Tuning an antibody against an AlpA family regulator

The target is an AlpA family transcriptional regulator from Neisseriaceae, or possibly one domain of it.

Target sequence: MKQSETNDELLTPEDVAKMLCLSKRTVLERYAIRPDFPGRIAISKRKFWWKRSEVMIWLERNKEKRAAT

Starting antibody Fv: VH: QVHLVQSGAEVKKPGASVKVSCKASGYTSTNYTMHWVRQAPGQRLEWMGWIEHKDDIERYSQKFQDRVTITRDTSASTAYMELSSLRSEDTAVYYCALRIWDILYPEEVIWGQGTMVTVSS VL: DIVMTQSPDSLAVSLGERATINCKSSQNLLDPIFNRNDLAWYQQKPGQPPKLLFYWASNRASGVPDRFSGSGSGTDFTLTISSLQAEDVAVYYCHQYFSGDPTFGGGTKVEIK

Co-folded model of the target and the binder:
Amino acid sequence: MKQSETNDELLTPEDVAKMLCLSKRTVLERYAIRPDFPGRIAISKRKFWWKRSEVMIWLERNKEKRAAT
Amino acid sequence: QVHLVQSGAEVKKPGASVKVSCKASGYTSTNYTMHWVRQAPGQRLEWMGWIEHKDDIERYSQKFQDRVTITRDTSASTAYMELSSLRSEDTAVYYCALRIWDILYPEEVIWGQGTMVTVSS
Amino acid sequence: DIVMTQSPDSLAVSLGERATINCKSSQNLLDPIFNRNDLAWYQQKPGQPPKLLFYWASNRASGVPDRFSGSGSGTDFTLTISSLQAEDVAVYYCHQYFSGDPTFGGGTKVEIK
Repeated sequence: MKQSETNDELLTPEDVAKMLCLSKRTVLERYAIRPDFPGRIAISKRKFWWKRSEVMIWLERNKEKRAAT
Repeated sequence: QVHLVQSGAEVKKPGASVKVSCKASGYTSTNYTMHWVRQAPGQRLEWMGWIEHKDDIERYSQKFQDRVTITRDTSASTAYMELSSLRSEDTAVYYCALRIWDILYPEEVIWGQGTMVTVSS
Repeated sequence: DIVMTQSPDSLAVSLGERATINCKSSQNLLDPIFNRNDLAWYQQKPGQPPKLLFYWASNRASGVPDRFSGSGSGTDFTLTISSLQAEDVAVYYCHQYFSGDPTFGGGTKVEIK
């Protein structure tokens, strides 16, 4: 799937959970709180999203750099 | 180089509150969590909570959640921990610790010098 | 909460000899996305804040001497000092940052025999 230069899909916590094959709780409690995870777009403490392109970049960077050290 | 300076020692009576400050200097990144950890004399380290910069999410230890409040002032590069309803068993050294999360490099943890809080019965 | 159990509680070792500290977690600490153990080791000397020795179980923090090594995976972890020096007298803590409230082990006091 190509990333669109004109549009960036907004992902709910459930969408991210599906993408990562994790529970919504695990996404929120283990990964979304990491400082390197994308900043959220929030209307309130309970209503927020992430840009899909940023989540994908975060995932790829972490997986590609695992062997470094 | 990152440096954390905590407010000075405090003596409190049971039932009072204490607010400890932790000022960060030499740090320009926002990819960190600020933790608060205490240590009673001769005892193990005990995590109290943290606040993260990115989304201003705070989390508290189950043990302390009813009595602790963690805040920060981004303009002053300062974090605060307030513990209310003090008891004699809250006598401890209180540390702030800044955990830097870097996807490409080793994680780094910077500790403050500690703040002694004495609760005299 | 993930319970961290250290053994032994204290350890007396002759200068130049090996010191071995064990840490067991009540849950697997291996991150399923990044395949890293969210386990740290700290050294603490009297009147001082803790000093980070290892993160991700085996990754050496800056300024930590080569005689220190961290190993293990899953639920069982080890900190080894291959040749104990006088300056290594301290309390050592394992610490998990995998899930829930981050927790510390009870500590292992290392002394010179």

The site combines a helix and loop around R30 to P35 with a second helix carrying W58 and N62. Binder residues take H: or L: for heavy or light chain, target residues have no prefix, and numbering is sequential along each chain. Structures and outcomes alike are computed, with each swap's effect inferred from a predicted interface rather than measured.

The starting antibody is our first working design.

1. Is the variant with H:D55N, H:W101Y and L:N35Q better, worse or the same? Result: Predicted to be far worse. Originally, H:D55 in CDR-H2 hydrogen-bonds to R40's backbone, H:W101 in CDR-H3 rests on R34 and P35, and L:N35 in CDR-L1 has no steady partner. The variant yields no reliable pose, leaving the cause open.

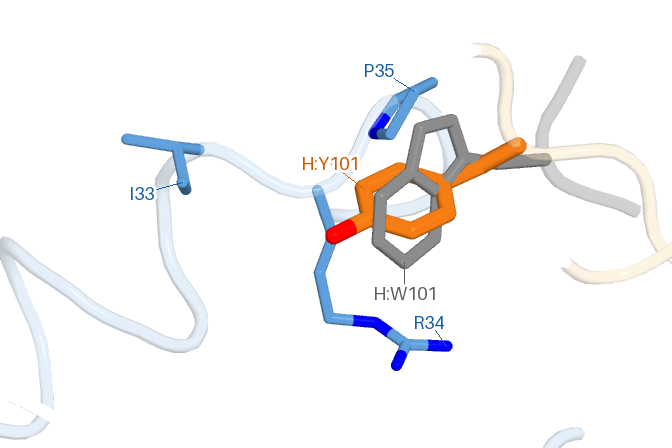
H:W101Y near I33, R34 and P35, with the old side chain gray, the new one orange and target residues blue. These views use one predicted model apiece and draw its polar contacts as dashes; the text goes by what most predictions agree on, which may be fewer bonds.

2. If you try H:N31F, L:I33M and L:F98D, what would you anticipate? Result: A large predicted decline. H:N31 in CDR-H1 normally meets P35, L:I33 in CDR-L1 meets L22 and Y31, and L:F98 in CDR-L3 lies against R30. The variant cannot be placed confidently. Losing the ring beside R30 is one possible cause among several.

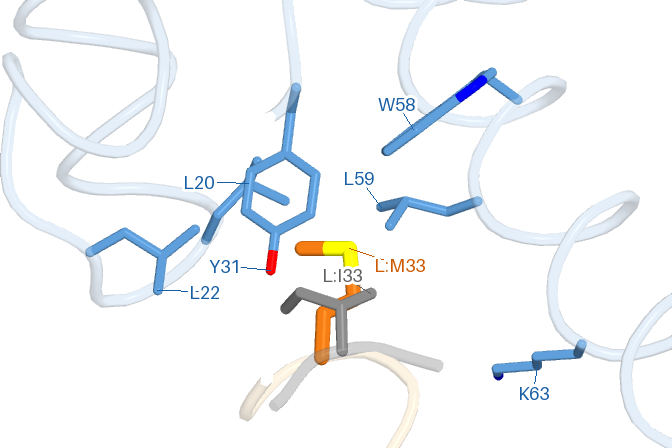
L:I33M near L20, L22 and Y31.

3. What do H:L104W and L:F34T do to affinity? Result: They lower it sharply in the model. H:L104 in CDR-H3 only grazes K65, whereas L:F34 in CDR-L1 nestles against Y31, W58 and N62. No dependable pose emerges. Threonine may be too small for that aromatic patch, though the added tryptophan could also interfere.

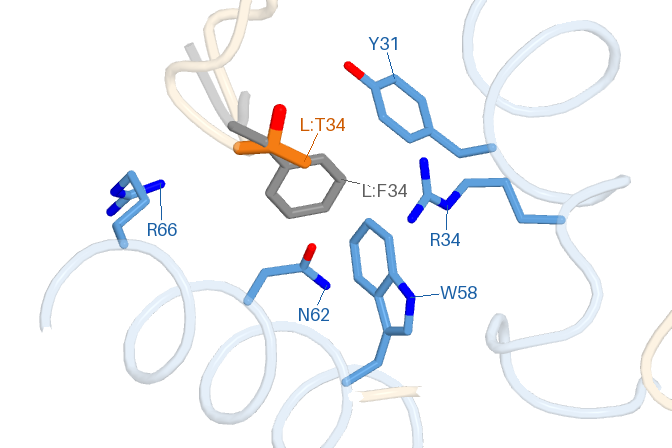
L:F34T near Y31, W58 and N62.

4. Is the variant with H:E52Q and L:F98Y likely to gain or lose affinity? Result: A gain is predicted. In CDR-H2, H:E52 merely brushes I33, but glutamine hydrogen-bonds to its backbone, plausibly because an amide can donate where a carboxylate cannot. L:Y98 keeps the packing and backbone hydrogen bond with R30. Elsewhere, H:W101 picks up D36 and H:T33 loosens from P35. Both swaps enter the working design and share the credit.

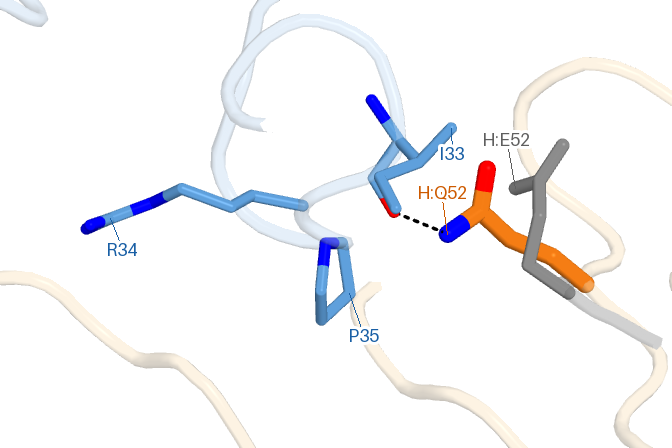
H:E52Q near I33, R34 and P35.

5. Claim: L:P32R, L:F34Y and L:R36Y, all in CDR-L1, make a better binder. Agree or disagree? Result: Disagree; predicted binding is worse. Position 32 stays peripheral. L:Y34 adds hydrogen bonds to R34, D36 and W58 but gives up packing with L59 and K63. L:Y36 loses arginine's hydrogen bonds to the N62 and K65 backbone. Those losses may outweigh the new bonds.

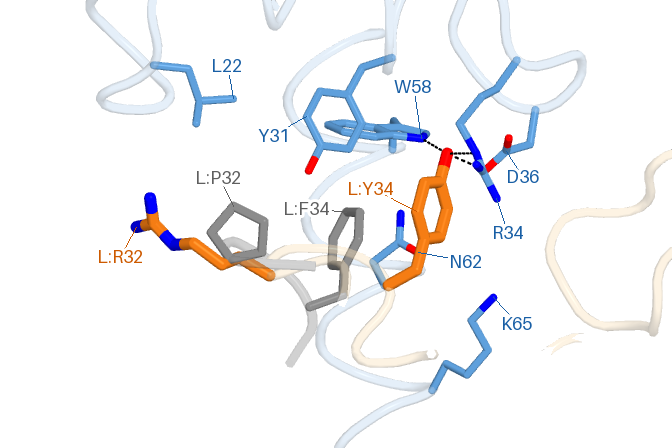
L:F34Y and L:P32R near Y31, R34, D36 and W58.

6. Do H:D55S, H:P106V and L:Y98R leave binding better, worse or the same? Result: Far worse, by prediction. The working design has H:D55 bonded to R40, H:P106 in CDR-H3 against A68, and L:Y98 against R30. The variant finds no convincing pose. An arginine facing R30 could be repelled, but that swap is not isolated.

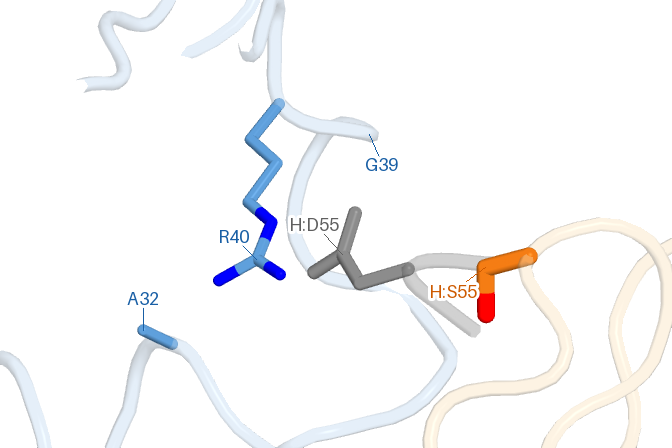
H:D55S, overlaid on the working design's pose, near A32, G39 and R40.

7. What would you expect from H:H53N with L:I33V? Result: Essentially no predicted change. Neither histidine nor asparagine at 53 in CDR-H2 engages the target steadily. The shorter L:V33 loses L20 but keeps L22 and Y31, apparently enough hydrophobic contact. Neither swap is kept here.

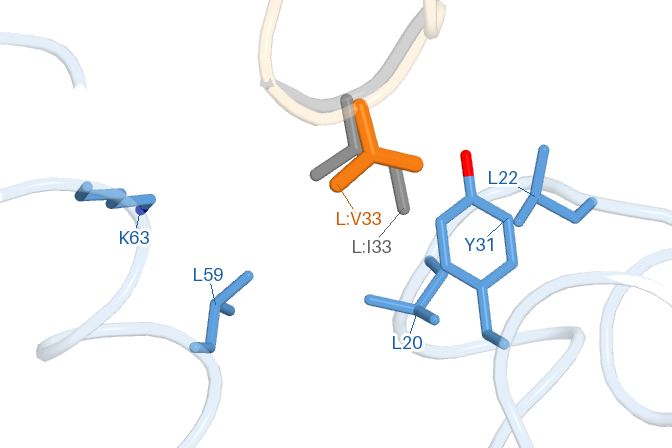
L:I33V near L20, L22 and Y31.

8. What do H:W101Y and L:Y97S do to affinity? Result: They lower predicted affinity. H:Y101 extends its packing from D36 to R34 and P35, while H:D102 and H:Y105 gain backbone hydrogen bonds to K65. Position 97 in CDR-L3 has no steady target contact either way. The contacts do not explain the drop; L:Y97 might support the antibody's own loops.

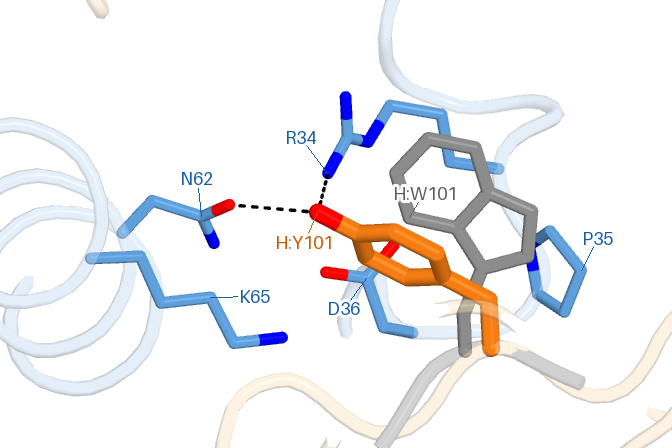
H:W101Y near R34, P35 and D36.

9. Are H:D56E, L:P32I and L:F34I likely to gain or lose affinity? Result: A large loss is predicted. H:D56 in CDR-H2 has no steady partner and L:P32 just skims Y31, but L:F34 spans Y31, W58, L59, N62 and K63. No trustworthy pose remains. Isoleucine is hydrophobic, yet may be a poor substitute for a flat ring.

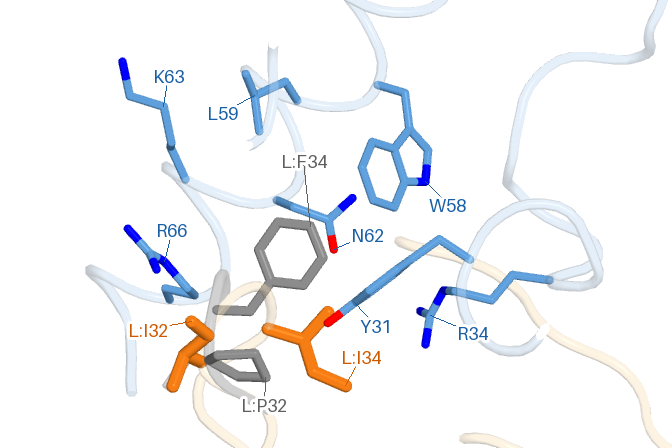
L:F34I and L:P32I near Y31, W58 and L59.

10. Claim: H:T33N, L:I33R and L:Y55R improve binding. Agree or disagree? Result: Disagree; modelled binding is far worse. H:T33 in CDR-H1 lightly touches I33 and P35, and framework L:Y55 grazes A67. L:I33 sits against L20, L22 and Y31, where a charge would probably be unwelcome. With the variant's placement uncertain, that remains a guess.

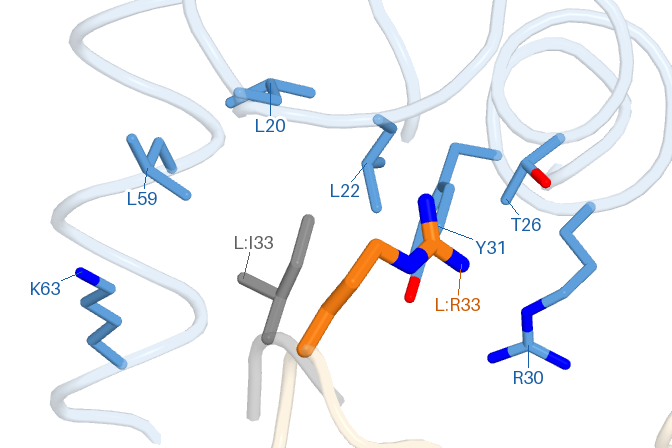
L:I33R, overlaid on the working design's pose, near L20, L22 and Y31.

11. Is the variant with H:T33S, H:I103V and L:F34I better, worse or the same? Result: Predicted to be far worse, with no reliable pose. The heavy-chain swaps trim a marginal contact at H:T33 and the CDR-H3 residue resting on R61. As in variants 3 and 9, the L:F34 ring is gone, making it the common suspect.

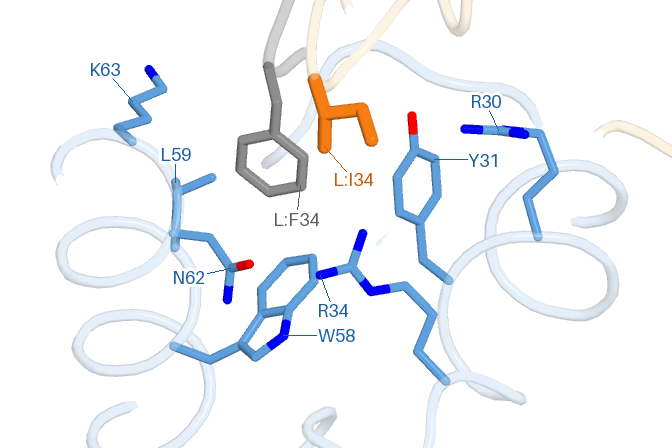
L:F34I, overlaid on the working design's pose, near Y31, W58 and N62.

12. If you try H:I57L with H:W101Y, what would you anticipate? Result: Essentially no change in predicted binding. Position 57 in CDR-H2 goes from brushing I33 and R40 to brushing only R40. H:Y101 again covers R34, P35 and D36, suggesting that the smaller ring is tolerated and L:Y97S was variant 8's likelier liability. The working design stays.

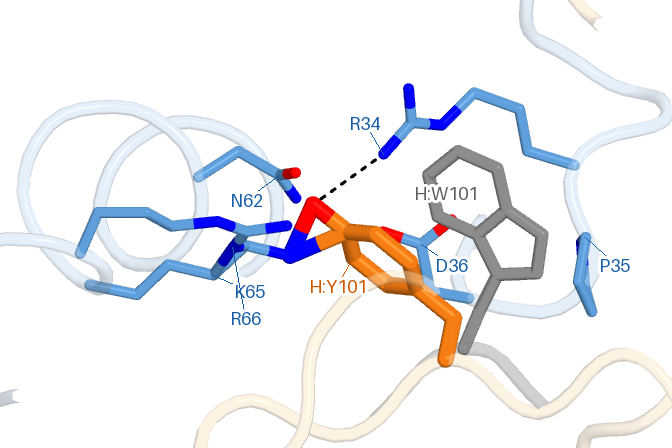
H:W101Y near R34, P35 and D36.

13. What do H:H53N and H:W101Y do to affinity? Result: Nothing meaningful; predicted affinity holds steady. H:N53 still has no steady partner. H:Y101 lies against P35 and D36 and now hydrogen-bonds to R34, N62 and K65. The extra bonds bring no evident benefit, and the variant is set aside.

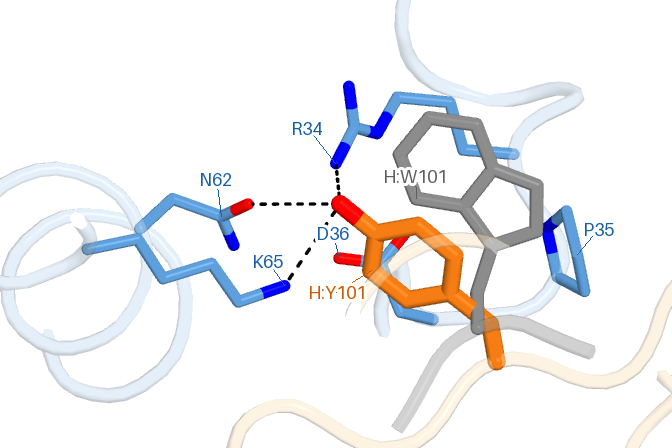
H:W101Y near R34, N62 and K65.

14. Are H:I57L, L:I33V and L:G100A likely to gain or lose affinity? Result: Likely to gain, according to the model. H:L57 now settles against I33, L:V33 keeps L22 and Y31, and L:Y55 gains a hydrogen bond to A68's backbone. In CDR-L3, L:A100 only skims E29 and I33, as glycine does. The first two swaps appeared in neutral variants, so alanine may help by restraining its loop, or the combination may matter. All three carry forward.

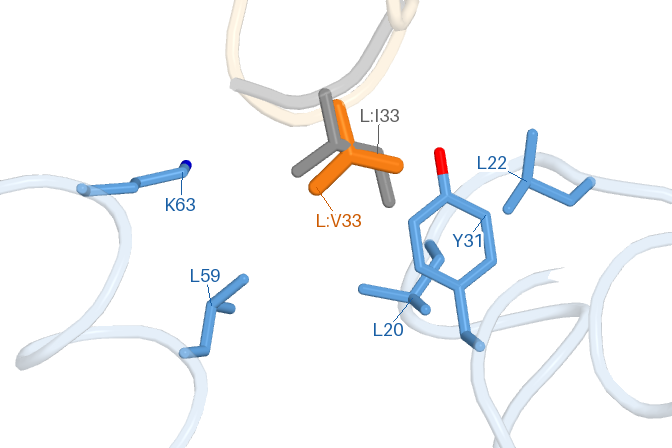
L:I33V near L20, L22 and Y31.

15. Claim: H:W101Y, H:E108P and L:A100S make a better binder. Agree or disagree? Result: Agree, it is predicted to bind better. H:Y101 retains R34, P35 and D36, and L:S100 remains peripheral. In CDR-H3, H:P108 leans on R66 where glutamate had no steady contact, and may also stiffen the loop. H:N31 gains D36, L:P32 gains L22 and L:V33 gains L20, while H:K54 leaves G39 and H:D55 releases R40. No swap is isolated, and all three join the working design.

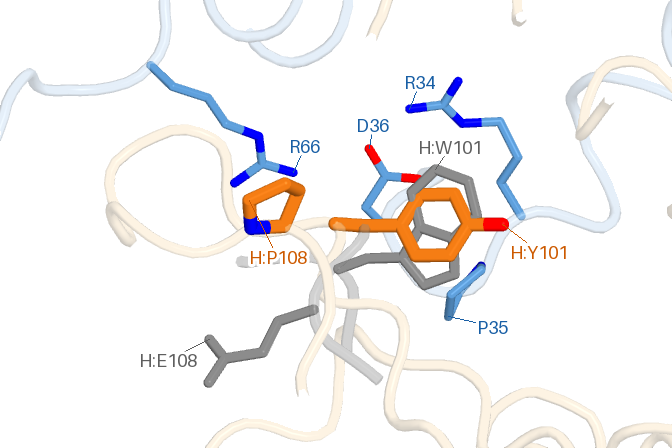
H:W101Y and H:E108P near R34, P35, D36 and R66.

16. Do H:I103L, H:L104F and L:R36L leave binding better, worse or the same? Result: Worse, by prediction. H:L103 trades packing with R61, N62, E64 and R66 for K65, and H:F104 loses a faint contact with A67. L:L36 touches R66 but cannot reproduce arginine's hydrogen bonds to the N62, K63 and E64 backbone. Either that loss or the shift at 103 could explain the decline.

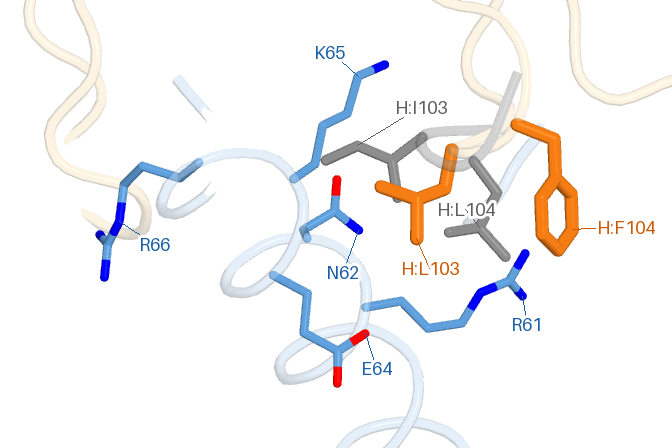
H:I103L and H:L104F near R61, N62, K65 and R66.

The best design is variant 15, predicted to bind far better than the start, with a confidently modelled interface. It carries H:E52Q, H:I57L, H:W101Y, H:E108P, L:I33V, L:F98Y and L:G100S.

Final sequence: VH: QVHLVQSGAEVKKPGASVKVSCKASGYTSTNYTMHWVRQAPGQRLEWMGWIQHKDDLERYSQKFQDRVTITRDTSASTAYMELSSLRSEDTAVYYCALRIYDILYPEPVIWGQGTMVTVSS VL: DIVMTQSPDSLAVSLGERATINCKSSQNLLDPVFNRNDLAWYQQKPGQPPKLLFYWASNRASGVPDRFSGSGSGTDFTLTISSLQAEDVAVYYCHQYYSSDPTFGGGTKVEIK

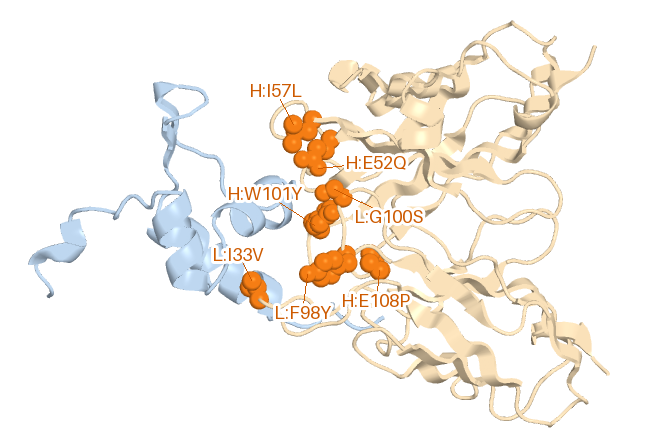
The final complex, with the target pale blue, the binder pale orange and changed side chains as orange spheres.

What does this target want? On the light chain, the predictions favor phenylalanine at L:34 against Y31 and W58, valine or isoleucine at L:33 beside L22, and arginine at L:36 to bond with the backbone around N62. R30 is met by an aromatic ring at L:98 and salt bridges from L:D31 and L:D38, although those aspartates were never varied.

On the heavy chain, they favor glutamine at H:52 for the I33 backbone, an aromatic at H:101 over R34 to D36, isoleucine at H:103 against R61, and proline at H:108 beside R66, which also hydrogen-bonds with the CDR-H3 backbone.

The predictions argue against removing the L:F34 ring, putting charges at L:33 or L:98, replacing L:R36, or shrinking L:Y97. Because swaps always come in groups, these preferences remain inferences. More hydrogen bonds alone do not ensure better predicted binding.